Interviewer: The target is a uracil-DNA glycosylase-like domain-containing protein from Prevotellaceae.

Target sequence: MPTEVCEALDKYQPEYVVVWGKRLWDKMPGERWQDGEPIVVDGCSTATGAYLLNNGRRVKTMAVNHPSVGYSWDYWYRVLEKFFLH

Starting nanobody: EVQLVESGGGVVQPGGSLRLSCAASGFTFSSYSTYWYRQAAGIERELIASIFFFGLIYYVKSVKGRFTISRDNSENTMYLQMNSLRAEDTGLYYCAKMYLPSDGDIVFIPRGADYWGQGTLVTVSS

Co-folded model of the target and the binder:
Amino acid sequence: MPTEVCEALDKYQPEYVVVWGKRLWDKMPGERWQDGEPIVVDGCSTATGAYLLNNGRRVKTMAVNHPSVGYSWDYWYRVLEKFFLH
Amino acid sequence: EVQLVESGGGVVQPGGSLRLSCAASGFTFSSYSTYWYRQAAGIERELIASIFFFGLIYYVKSVKGRFTISRDNSENTMYLQMNSLRAEDTGLYYCAKMYLPSDGDIVFIPRGADYWGQGTLVTVSS
């Protein structure tokens, strides 16, 4: 899992990464990870950061949680809006 | 083989409308996050709209309220309805899909031409 994620990042060279759900987020590799500024919306904090790719590029990464955990799609829309502005 | 083919571009006056299409083969749209990007001359490709596989629809501020992204699963086609077009909307428009791992997916938002077709040109001019 962690090795496959880093290999996929190097292969596909994405501009951003959005992880679906806390379970997958908690399993994301710690290697090549650098914490960024959290995004705060309605007093709730969303962690962000970046992975360093094999060519030196950094790829901004965050997670979106399932709405059944008390957050609406309007909330996640506003989080993503701030995420893509950076 | 996966293919995305954009169409529907053309020349239109400011305030006009166009509907872009993205026909997919080799995969089913409903299983993936999919996107519209545009590229003006001399500028990097920018994300303008997306449908995430988990149901969220996102628009950048410059097009929100004017553009509508949608999909027709029976035709395996994604659309971008562009209303109230402005000169700054001129550019080459691309659709894209993301790598989608199984359950709890990681969504890769692509960059650059390495992941795209030829696009469809939209020109907004008098």

Designer: Every structure and outcome here is a model's prediction, not an experimental measurement.

Interviewer: Numbering each chain sequentially, does R111D in the binder's CDR3 loop favour or disfavour binding?

Designer: The starting design, our baseline, has no reliable docking, so R111's partners are unknown. The mutation is predicted to disfavour binding and is dropped. The mutant cannot be placed either, leaving the cost of this charge reversal unexplained.

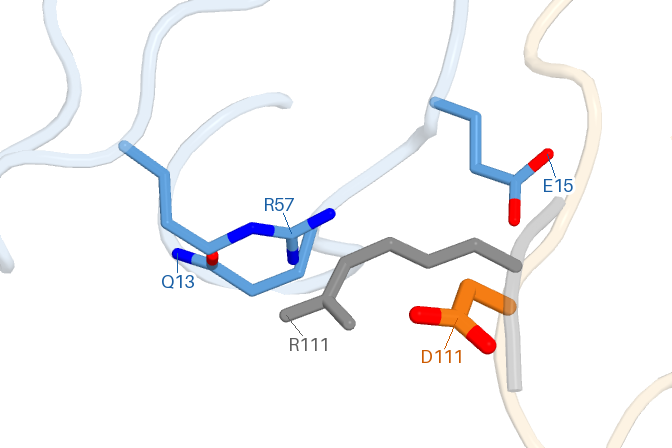
R111D is shown with the old side chain gray, the new one orange, and target residues Q13, E15 and R57 blue. Here and below, any dashes link polar atoms that lie close in one sampled model; the discussion ignores those that don't recur across predictions.

Interviewer: Up, down or flat: binding after F53W in CDR2?

Designer: F53's contacts are also unknown. Predicted binding goes down, so phenylalanine stays. Tryptophan is bulkier, but without a dependable structure I cannot say whether size is the cause.

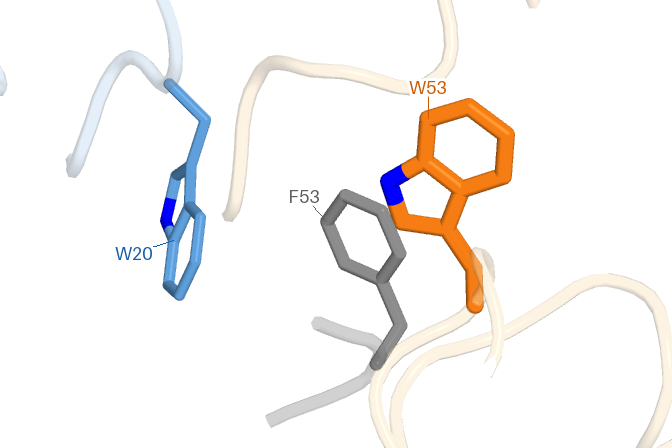
F53W is shown beside target W20.

Interviewer: Does Y115F in CDR3 leave the target bound more firmly than the baseline does?

Designer: Y115 has no established partner. The target is predicted to be held about as firmly, and the baseline stands. Docking remains uncertain, and the hydroxyl seems to matter little.

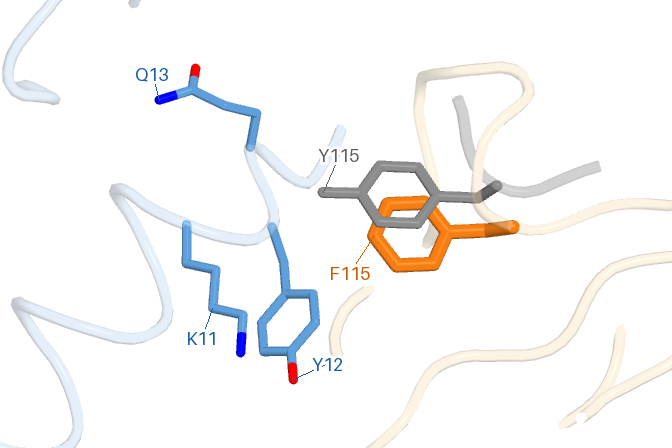
Y115F is shown with target K11, Y12 and Q13.

Interviewer: After F108E and R111E in CDR3, does the nanobody bind more or less avidly?

Designer: Neither original residue can be placed against the target. Less avidly, the prediction suggests, so both are dropped. The mutant has no trustworthy docking, and the effects of the two acids cannot be separated.

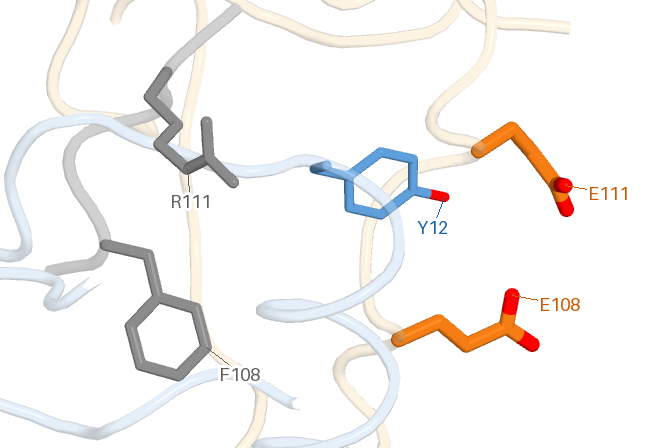
F108E and R111E are shown near target Y12, with the old binder laid onto the new pose.

Interviewer: Suppose someone swaps in F108R alone. Is that an upgrade?

Designer: F108's partners are still undefined. It is a predicted downgrade, so phenylalanine stays. No reliable contacts emerge, though poor results with either charge hint that this position prefers a hydrophobic side chain.

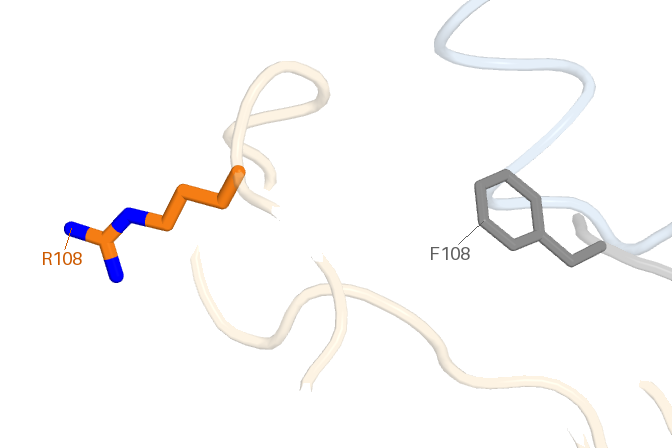
F108R is shown with the old binder laid onto the new pose and no target residue close enough to draw.

Interviewer: Do G104S and I106L, together in CDR3, favour or disfavour binding?

Designer: Neither old residue has known contacts. The pair is predicted to favour binding, and this mutant becomes the baseline. The nanobody now docks convincingly: its L106 nestles against target V5, V19, L24 and M28, while its S104 grazes target L24. Leucine branches farther from the backbone than isoleucine and may fit this hydrophobic patch better, while serine may steady the loop. Neither can take sole credit.

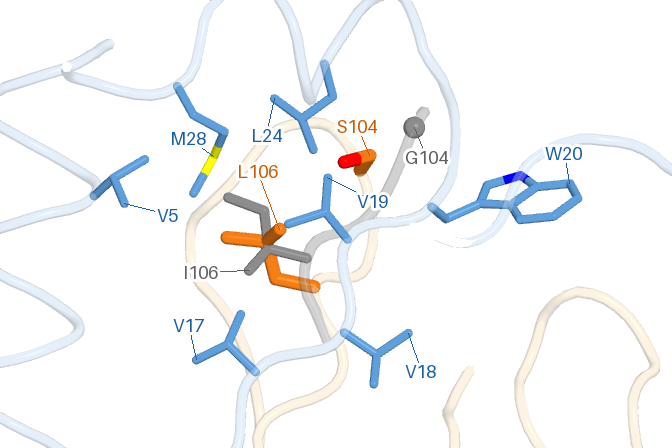
G104S and I106L are shown with target residues including V5, V19, L24 and M28.

Interviewer: On this baseline, is binding up, down or flat after R111D?

Designer: Binder R111 lies near target R57, another positive charge. Predicted binding is down, so arginine stays. Docking becomes uncertain. Relieving the repulsion ought to help, so that contact does not explain the result.

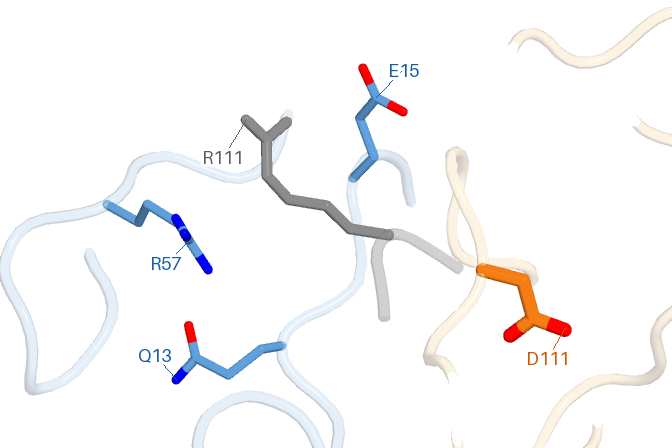
R111D is shown on the earlier design's pose, with target Q13, E15 and R57.

Interviewer: I'm curious whether F54W in CDR2, with M98W in CDR3, holds the target more firmly.

Designer: Binder F54 rests against target W20, V64 and W73, and binder M98 against target Y12. Less firmly, by prediction, and neither is kept. The mutant has no clear placement. Either larger side chain could crowd its site.

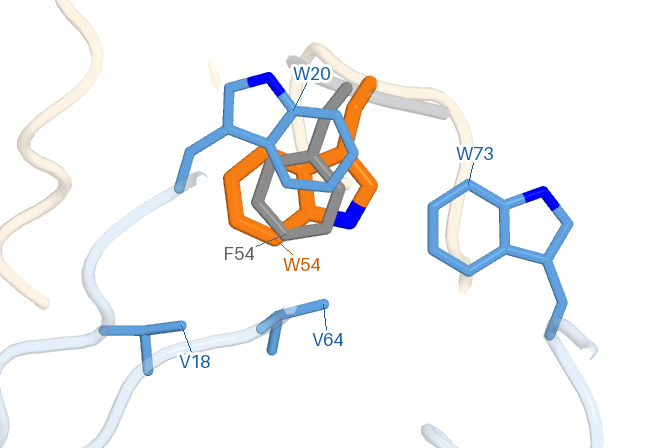
F54W is shown among target V18, W20, V64 and W73.

Interviewer: After L106F, does the nanobody bind more or less avidly?

Designer: Binder L106 covers target V5, V19, L24 and M28. Apparently neither: predicted binding looks unchanged, and leucine stays. Phenylalanine meets the same residues, although binder M98 loses touch with target Y12. The patch seems to accept a ring without rewarding it.

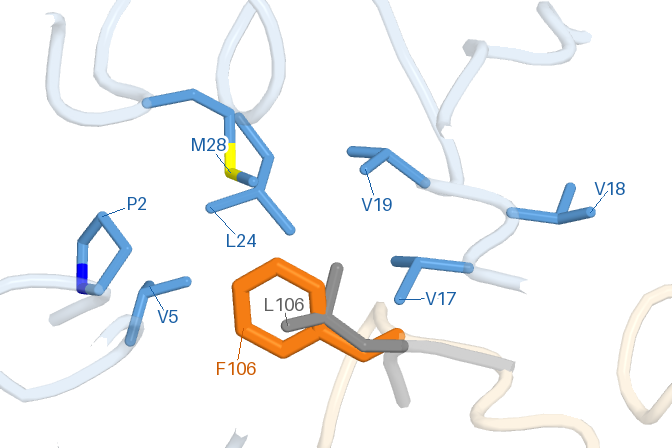
L106F is shown with target residues including V5, V19, L24 and M28.

Interviewer: Would F108I with R111D be an upgrade?

Designer: Binder F108 sits among target A8, L9, Y12, P14 and V17, and binder R111 near target R57. This is a large predicted downgrade and is discarded. No credible docking remains. R111D alone costs less, so F108I probably adds harm, perhaps because isoleucine cannot fill the space between helix and strand as the ring does.

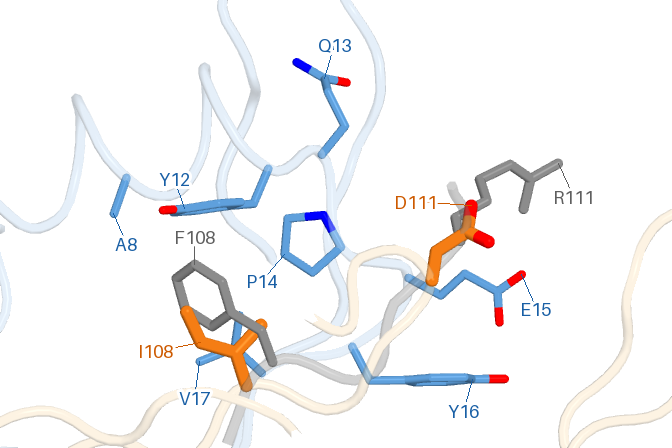
F108I and R111D are shown with target residues including A8, Y12, P14, E15 and V17.

Interviewer: Up, down or flat after L56E in CDR2?

Designer: Binder L56 leans on W73 in a target helix. Predicted binding is sharply down, so leucine stays. The mutant's placement is unreliable. A carboxylate probably pays to shed water beside that ring and gets little back.

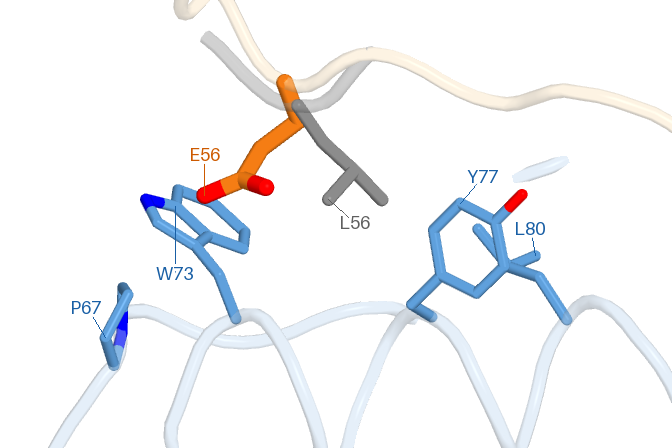
L56E is shown on the earlier design's pose, with target P67, W73, Y77 and L80.

Interviewer: Does F54Y leave the target more firmly bound?

Designer: Binder F54 contacts target W20, V64 and W73. No, less firmly in the prediction, and the baseline stands. Docking is again doubtful. Tyrosine adds only a hydroxyl, suggesting a snug, nonpolar site, which also fits the mutant containing F54W.

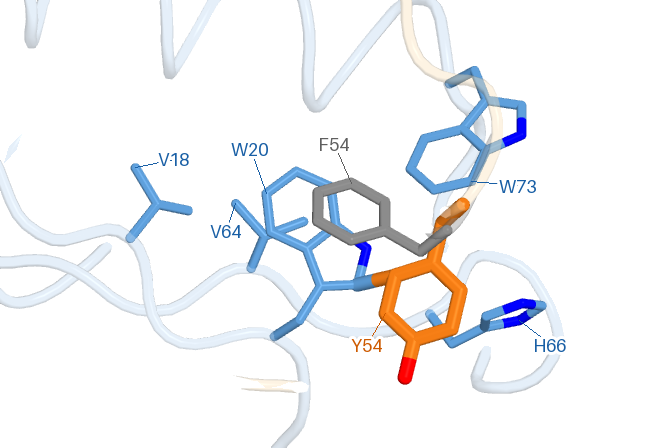
F54Y is shown among target V18, W20, V64, H66 and W73.

Interviewer: After Y58W in CDR2, is binding more or less avid?

Designer: Binder Y58 lies along a target helix, touching Y77, L80, E81 and F84. More avid, the model suggests, and W58 joins the baseline. Tryptophan meets the same residues, and its broader ring probably covers this largely hydrophobic face more fully.

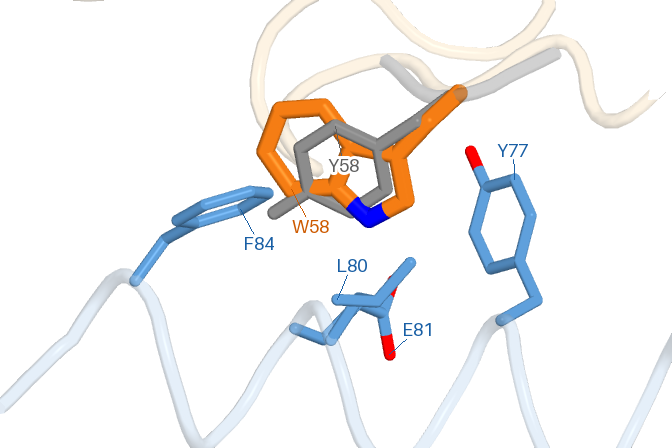
Y58W is shown against target Y77, L80, E81 and F84.

Interviewer: Suppose P110G goes into CDR3. Is that an upgrade?

Designer: Binder P110 only brushes target E15. It is a predicted downgrade, so the baseline is unchanged. Glycine brushes the same residue, but binder R111 loses a salt bridge to target E15. In this version of the loop, rigid proline may help aim the arginine. That bridge might also account for the poor showing of acids at binder position 111.

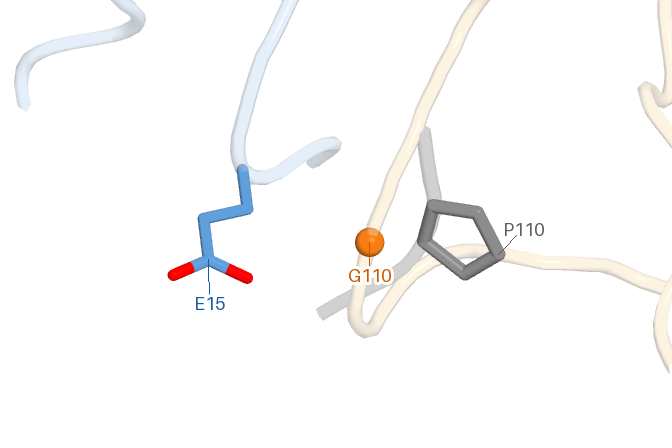
P110G is shown beside target E15.

Interviewer: Do L100V and P101Y in CDR3 favour or disfavour binding?

Designer: Binder L100 lightly touches target Y12, and binder P101 has no consistent partner. The pair is predicted to disfavour binding strongly and is dropped. The mutant cannot be docked reliably. Such sparse contacts do not explain the loss, though either mutation might reshape the loop.

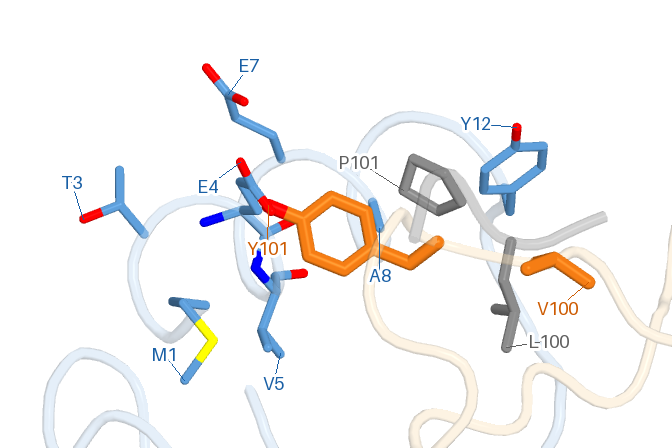
L100V and P101Y are shown on the earlier design's pose, with target residues including E4, V5, A8 and Y12.

Interviewer: Is binding up, down or flat after V107A in CDR3?

Designer: Binder V107 lies against V18 on a target strand, and their backbones share a hydrogen bond. Predicted binding is far down, so valine stays. Docking becomes unclear. Alanine could make the same bond, so the likely losses are side-chain packing and valine's preference for a strand shape.

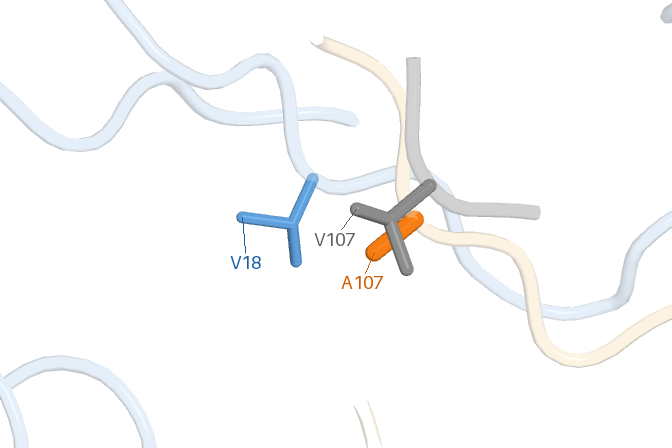
V107A is shown beside target V18.

Interviewer: I'm curious whether D105G in CDR3 gives a firmer hold.

Designer: Binder D105 rests on target W20, with a hydrogen bond between their backbones. Yes, the predicted hold is firmer, and G105 enters the baseline. The backbone bond survives, although the packing on target W20 goes and binder L106 loses target V5. Glycine may ease backbone strain or spare a charge from partial burial.

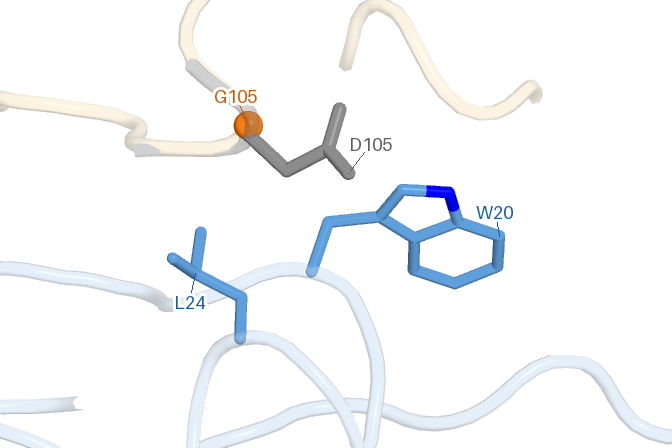
D105G is shown with target W20 and L24.

Interviewer: With G105 in place, does P110G make binding more or less avid?

Designer: Binder P110 still just skims target E15. More avid, the prediction suggests, so this mutant becomes the baseline. Glycine lightly touches target Q13, P14 and E15. Binder A113 gains a backbone hydrogen bond with target Y12 and settles against target P14, while binder F52 loses target L80. Only D105G separates this from the earlier P110G mutant, so the two glycines may together let the loop seat differently.

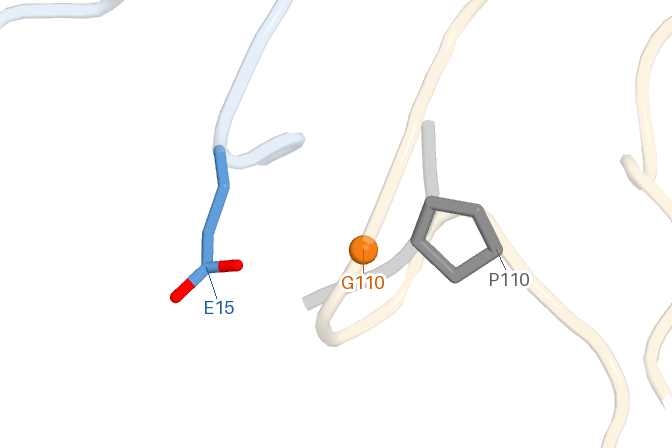
P110G is shown next to target E15.

Interviewer: Would swapping in W58E be an upgrade?

Designer: Binder W58 covers target Y77, L80, E81 and F84. No, it is a severe predicted downgrade, and tryptophan stays. Glutamate still touches target Y77, L80 and F84 and hydrogen-bonds to the backbone of target E81. Binder L56 gains target L80, but binder Y59 loses its backbone hydrogen bond to target Y77. The new contacts probably cannot repay losing a broad ring and putting charge on a greasy surface.

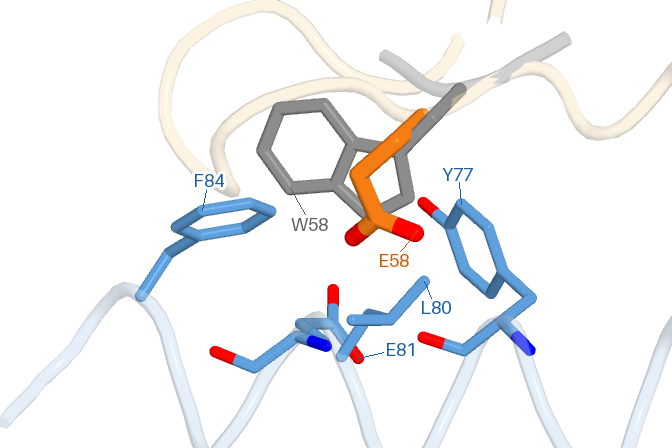
W58E is shown against target Y77, L80, E81 and F84.

Interviewer: Which design comes out best overall?

Designer: The one carrying Y58W, G104S, D105G, I106L and P110G. It is predicted to bind far better than the start, with a confidently modelled interface.

Its sequence: EVQLVESGGGVVQPGGSLRLSCAASGFTFSSYSTYWYRQAAGIERELIASIFFFGLIWYVKSVKGRFTISRDNSENTMYLQMNSLRAEDTGLYYCAKMYLPSDSGLVFIGRGADYWGQGTLVTVSS

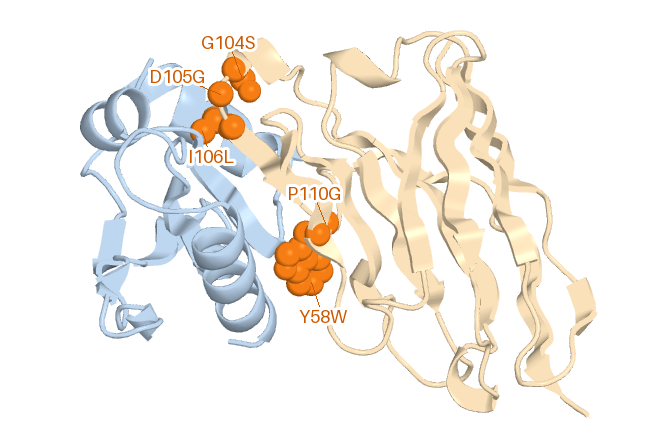
The whole final complex is shown with the target pale blue, the binder pale orange, and side chains that differ from the start as orange spheres.

Interviewer: What does this target want from a binder?

Designer: The predictions favour a CDR3 that pairs with a target strand, backbone to backbone: binder G105 with target W20, binder V107 with target V18, and binder I109 with target E15 and Y16. Binder G112 and A113 add backbone bonds to target Y12. Hydrophobic binder side chains support this pairing: leucine or phenylalanine at 106, valine rather than alanine at 107, and phenylalanine at 108. Glycine suits 105, and helps at 110 only once G105 is present.

In the binder's CDR2, they favour phenylalanine at 54 for the site around target W20 and W73, leucine at 56 against target W73, and tryptophan at 58 along the helix from target Y77 to F84.

They argue against acids at binder positions 56, 58 and 111, charge at 108, enlarging F54, and combining L100V with P101Y.